# Mutating a minibinder against the regulator YtcD

The target is the putative HTH-type transcriptional regulator YtcD from Stappiaceae, possibly just one domain of it.

Target sequence: MSEPIASLWRLPGMQDCPVADTLKSIGGKHTPRVLHCLTARDHHFLELQRTLKPISRKVLTQELRHLEEIGLVARTETDDAHRRVRYALTPKGRSLTEILGRVYLWAVEHHGSEAASAA

Starting binder: SNEISRVIGPLSIRVRQVGDRLLVKVNDRPEVSLPKDDDGAMHLEMKLTILAQLNLRREADKREFYRFLREIGKKFGIEIPDLGQ

Every structure and binding outcome here is a prediction from a modelled interface, not a measurement.

## Arg29Gln + Leu51Met + Glu79Met

Predicted binding deteriorates sharply after Arg29Gln + Leu51Met + Glu79Met. In the parent sequence, loop residue Arg29 forms a salt bridge with target Glu109, helix residue Leu51 rests on target Leu105, and Glu79 has no stable partner. The variant cannot be placed reliably on the target. Losing the charge pair is a plausible cause, but the three effects can't be separated.

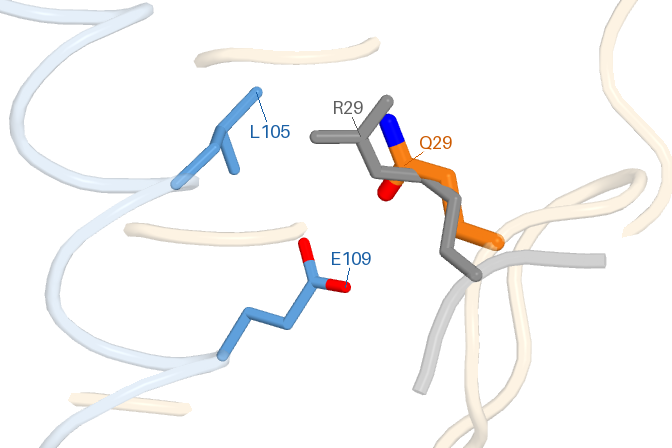
Arg29Gln near target Leu105 and Glu109, with the old side chain gray, the new one orange and target residues blue. Here and below, any dashes link polar atoms that lie close in one sampled model; the description keeps to bonds found in a majority of the models.

## Leu54Asp

With Leu54Asp included, the binder is expected to fall far short of the parent sequence. Leu54, on the binder's first helix, lies against target Glu98 and Arg102, while aspartate yields no dependable complex. Leucine probably covers the hydrocarbon stems of those charged residues, which a short carboxylate does poorly.

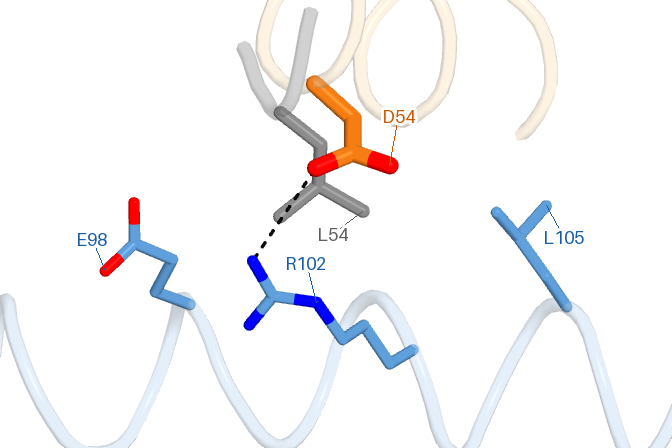
Leu54Asp beside target Glu98, Arg102 and Leu105.

## His43Leu + Glu45Asn + Leu54Glu

Relative to the parent sequence, His43Leu + Glu45Asn + Leu54Glu greatly lowers predicted affinity. Binder His43 and Glu45, both on the first helix, originally hydrogen-bond to target Tyr104 and His36, respectively, and the variant finds no convincing binding mode. An acid at position 54 is again a suspect, though the other mutations may contribute.

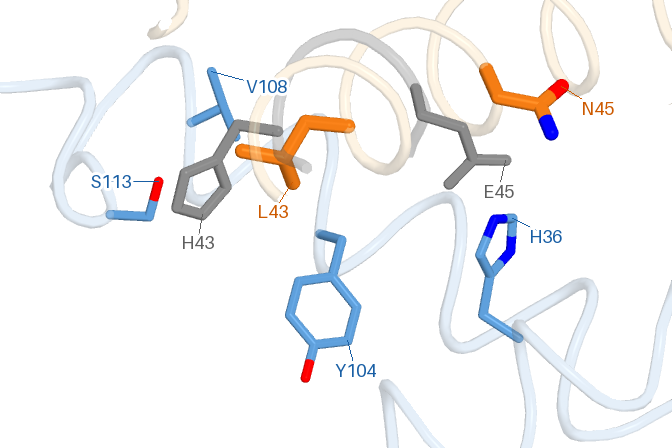
His43Leu + Glu45Asn with target His36, Tyr104, Val108 and Ser113.

## Glu45His

If Glu45His is introduced, the prediction is weaker binding. Histidine keeps the hydrogen bond and packing with target His36, but its helix neighbours shift. Binder Thr49 trades packing on His36 for a hydrogen bond, and Ile50 loses touch with that ring. New contacts with target Pro32 and Ala40 apparently don't compensate.

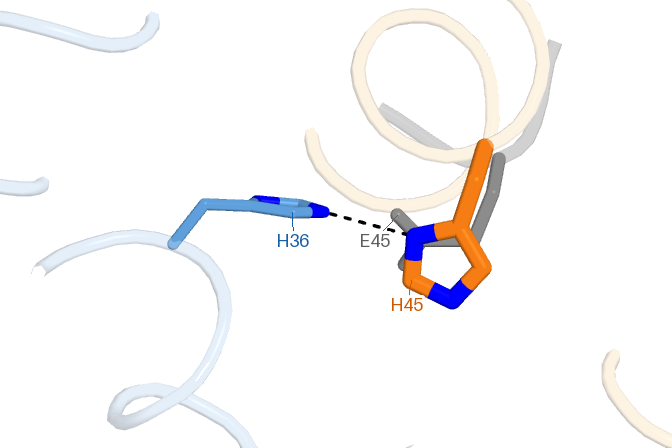
Glu45His next to target His36.

## Glu79Asp

Modelled binding remains comparable after Glu79Asp. Neither acid holds a lasting contact with the target from this loop position, so shortening it probably matters little. The starting design remains the parent sequence.

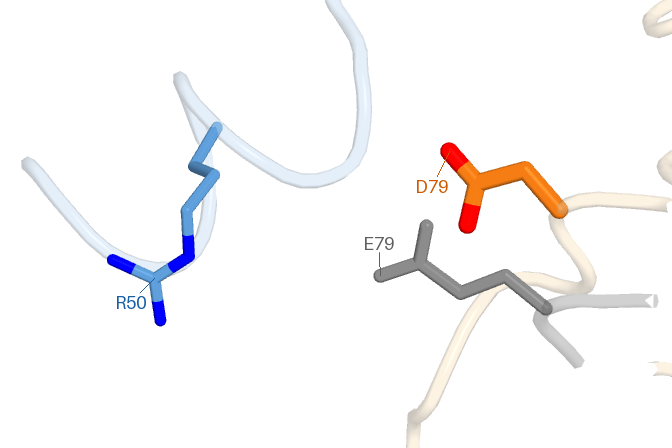
Glu79Asp shown with target Arg50.

## Arg29Asn + His43Met + Leu54Asp

Carrying Arg29Asn + His43Met + Leu54Asp, the binder is predicted to underperform the parent sequence by a wide margin. No trustworthy complex emerges, so the explanation rests on chemistry. Asparagine cannot form a salt bridge with target Glu109, methionine is a poor hydrogen-bond partner for target Tyr104, and Leu54Asp is already damaging on its own.

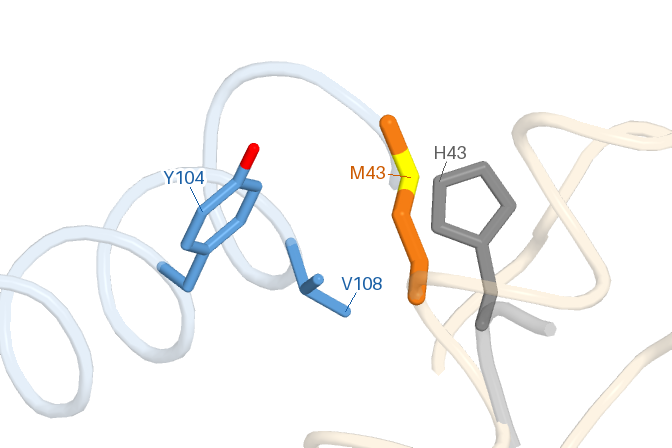
His43Met near target Tyr104 and Val108.

## Met42Trp + Gln53Arg + Leu83Phe

With the parent sequence as the baseline, Met42Trp + Gln53Arg + Leu83Phe raises predicted affinity. Where helix residue Met42 touches only target Arg33, tryptophan also reaches Cys37, Thr51 and Leu52. Loop residue Phe83 keeps leucine's contacts with target His36 and Cys37, and adds Ala40, Thr51 and a backbone hydrogen bond to Arg41. Arg53 leans on target Thr39 instead of hydrogen-bonding to it.

Elsewhere, binder Val32 and Ser33 gain contacts around target Gly112 and Ala116. The two aromatics plausibly fill out a fairly nonpolar patch, but no mutation can be credited alone. All three carry forward into the new parent sequence.

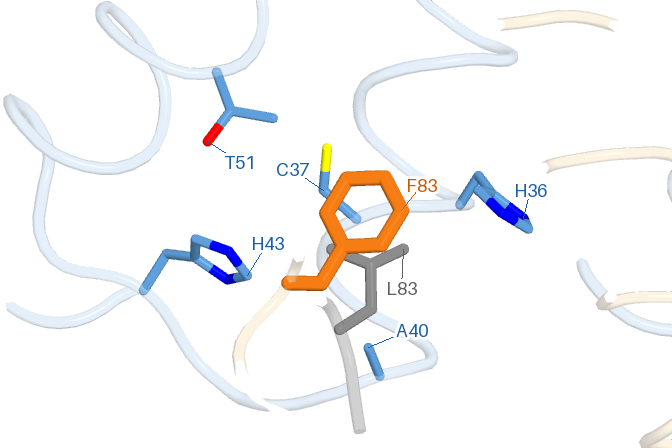
Leu83Phe among target His36, Cys37, Ala40, His43 and Thr51.

## Leu54Glu + Phe83Asp + Gly84Leu

Introduce Leu54Glu + Phe83Asp + Gly84Leu, and the computed verdict is severe impairment. In the parent sequence, Leu54 sits against target Arg102, Phe83 covers the patch around target Cys37, and its loop neighbour Gly84 only grazes target Arg41. The variant has no well-defined position on the target. Turning two hydrophobic contacts into acids is the likely problem, though losing glycine's flexibility could also strain the loop.

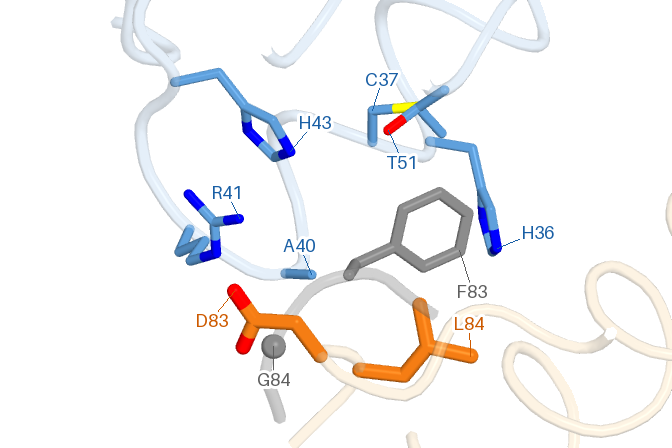
Phe83Asp + Gly84Leu overlaid on the parent's pose, with target His36, Cys37, Ala40, Arg41, His43 and Thr51.

## Glu31Gln

Predicted binding weakens after Glu31Gln. Loop residue Glu31 merely brushes target Gly112, Ser113 and Ala116, and glutamine makes no lasting contact. The clearer change is next door, where binder Val32 comes away from Gly112, and Ser33 loses both its backbone hydrogen bond to Gly112 and its contact with Ala116. Glutamate may help position this stretch of the binder, and it stays.

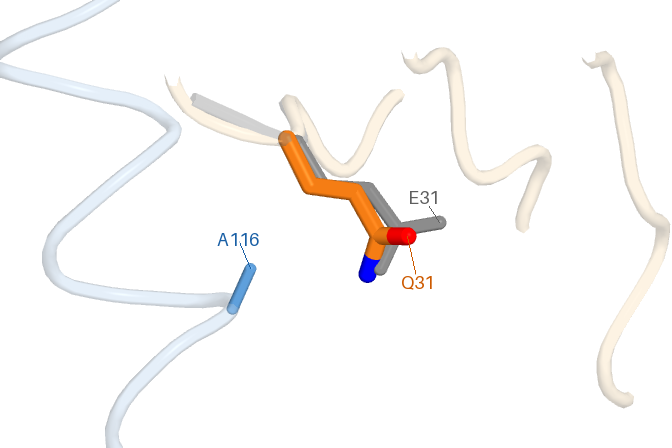
Glu31Gln shown with target Ala116.

## Arg29Tyr

As long as Arg29Tyr is included, the binder is expected to trail far behind the parent sequence. Arginine both lies along target Glu109 and pairs with its charge, whereas tyrosine hardly reaches it. Binder Val32 also loses Glu109, and backbone hydrogen bonds from binder Ser33 and His43 to the target disappear. This single mutation suggests that the salt bridge anchors its surroundings, which fits the earlier variants with glutamine or asparagine here.

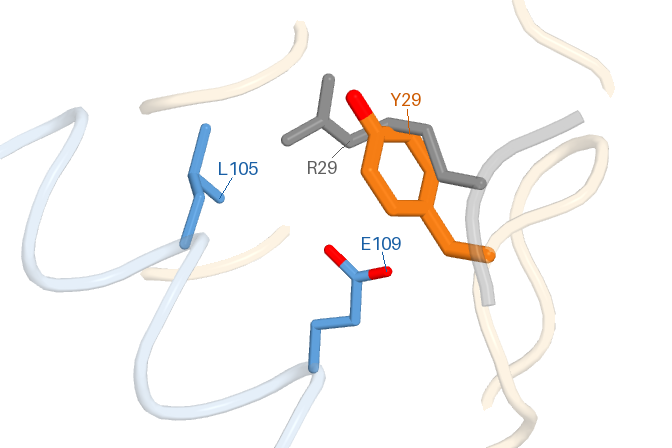
Arg29Tyr beside target Leu105 and Glu109.

## Ile50Gln

Compared with the parent sequence, Ile50Gln lowers modelled affinity steeply. Ile50 projects from the first helix onto target Gly101, Tyr104 and Leu105, and with glutamine the complex is no longer predicted with confidence. Glycine has no side chain, so it probably leaves a hollow beside those two bulky residues. A branched hydrocarbon suits such a site, while a buried amide would give up water and might find no partner.

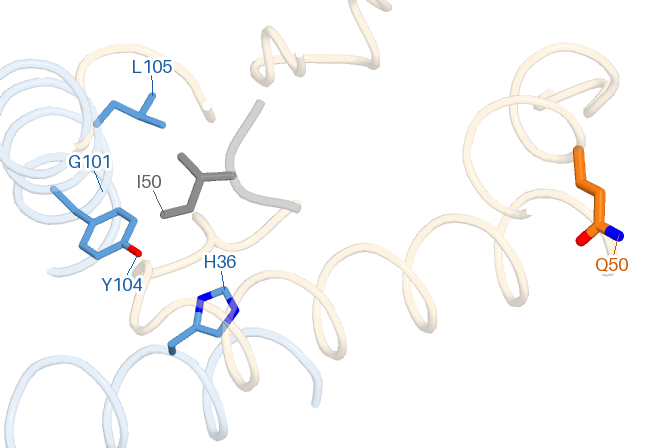
Ile50Gln overlaid on the parent's pose, with target His36, Gly101, Tyr104 and Leu105.

## Lys47Tyr

If Lys47Tyr goes in, the prediction is improved binding. On the first helix, Lys47 contacts target Leu105 and forms a salt bridge with Glu109. Tyrosine keeps Leu105, adds packing against Val108 and Glu109, and hydrogen-bonds to the glutamate. Binder Val32 and Ser33 lose their hold on target Gly112, but the ring's broader coverage seems to outweigh that. Lysine's charge may be dispensable because binder Arg29 still pairs with Glu109. Tyr47 joins the parent sequence.

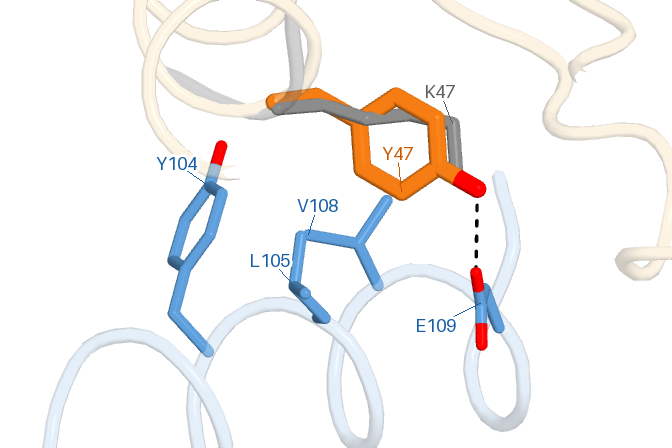
Lys47Tyr with target Tyr104, Leu105, Val108 and Glu109.

## His43Asp

Computed binding improves after His43Asp. Binder His43 rests against target Tyr104 and hydrogen-bonds to it through both side chain and backbone, while aspartate keeps only the side-chain bond. Those contacts don't explain the gain. A carboxylate may be a better acceptor for the tyrosine hydroxyl, or may benefit from the positive charge of nearby target Arg33. Asp43 carries forward.

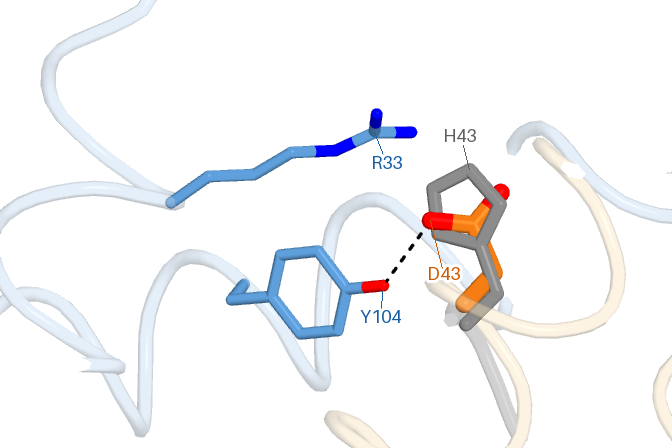
His43Asp near target Arg33 and Tyr104.

## Ile50Pro

With Ile50Pro in place, the binder is predicted to bind much more weakly than the parent sequence. Proline still meets target Gly101 and Leu105 but misses Tyr104. Contacts also shift across the interface: binder Pro30 leaves target Glu109, Leu54 leaves target Arg102, and Phe83 loses its backbone bond to target Arg41, while some packing appears at target Pro32 and His36. Proline lacks the backbone NH that a helix relies on, so it probably distorts the helix as well as underfilling the site.

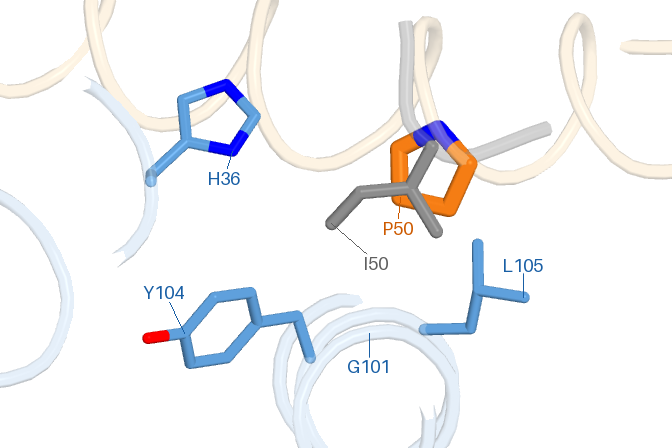
Ile50Pro facing target His36, Gly101, Tyr104 and Leu105.

## Tyr47Gln + Ile50Phe + Phe83Met

Against the parent sequence, Tyr47Gln + Ile50Phe + Phe83Met cuts predicted affinity heavily. Gln47 retains only target Val108, giving up Leu105 and Glu109. Met83 holds target His36, Cys37 and Thr51 but loses Ala40 and the bond to Arg41. Phe50 keeps isoleucine's partners and adds target His36, yet binder Val32, Leu54 and Gln85 all lose contacts. Removing two well-seated rings, crowding at position 50, or both could be responsible.

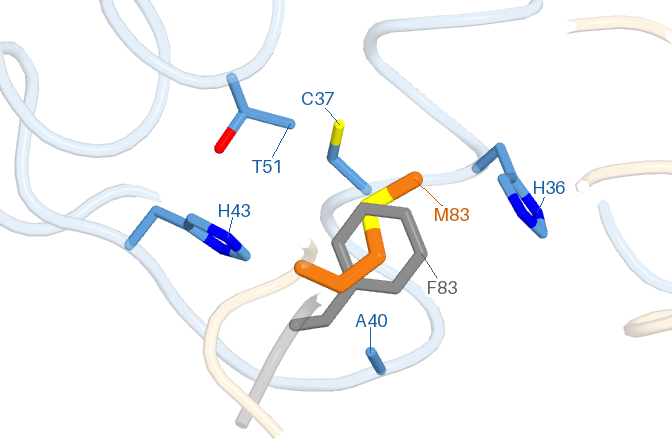
Phe83Met among target His36, Cys37, Ala40, His43 and Thr51.

## Met46Val + Tyr47His + Gln85Met

When Met46Val + Tyr47His + Gln85Met is introduced, the modelled result is a large loss of binding. On the first helix, Val46 keeps methionine's contacts with target His36 and Tyr104. His47, however, touches target Tyr104 in place of Leu105, Val108 and Glu109, and the terminal Met85 drops glutamine's contact with target Ala40. Binder Asp39 loses its salt bridge to target Arg33, Asp43 its hydrogen bond to target Tyr104, and Val32 its contact with target Glu109. Replacing Tyr47 is a likely contributor, though this variant doesn't isolate it.

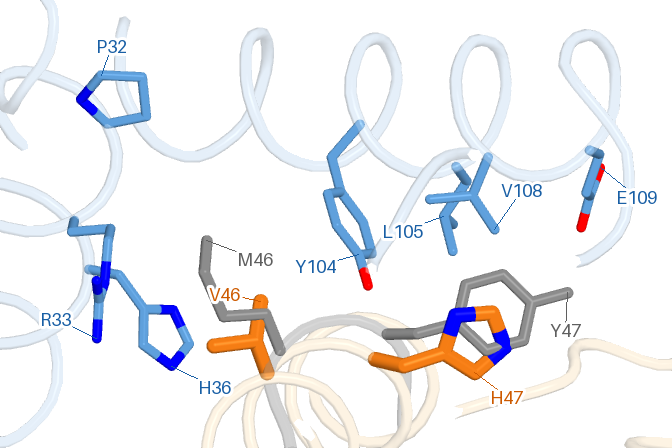
Met46Val + Tyr47His with target Pro32, Arg33, His36, Tyr104, Leu105, Val108 and Glu109.

## Met42Trp + His43Asp + Lys47Tyr + Gln53Arg + Leu83Phe

The best design overall combines these five mutations. It is predicted to bind far better than the starting binder, and its interface is modelled with confidence.

Final binder: SNEISRVIGPLSIRVRQVGDRLLVKVNDRPEVSLPKDDDGAWDLEMYLTILARLNLRREADKREFYRFLREIGKKFGIEIPDFGQ

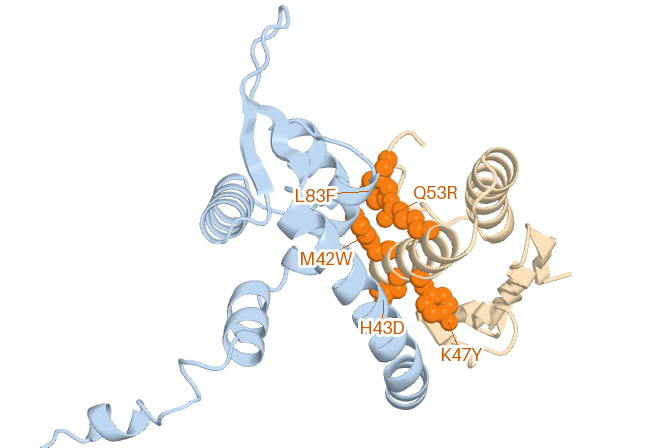
The final complex, with the target pale blue, the binder pale orange and the side chains that differ from the start as orange spheres.

## What YtcD wants from a binder

The predictions favor a binder helix that lays a hydrophobic face along target residues 101 to 108. That means isoleucine at position 50 over target Gly101, leucine at 54 against target Arg102, and a tyrosine at 47 that covers target Leu105 and Val108 while hydrogen-bonding to Glu109. They also favor large aromatics at binder positions 42 and 83 around target Cys37 and Thr51, although that gain is only seen together with Arg53.

Around this core, the preferred polar residues are Arg29 for its salt bridge with target Glu109, Asp43 for its hydrogen bond to target Tyr104, and glutamate rather than histidine at 45 beside target His36. Binder Glu31 is worth keeping despite its faint contact, while position 79 accepts either acid. The predictions argue against acids at 54, glutamine or proline at 50, removing the positive charge at 29 and, on evidence from combined mutations only, giving up Tyr47 or Phe83.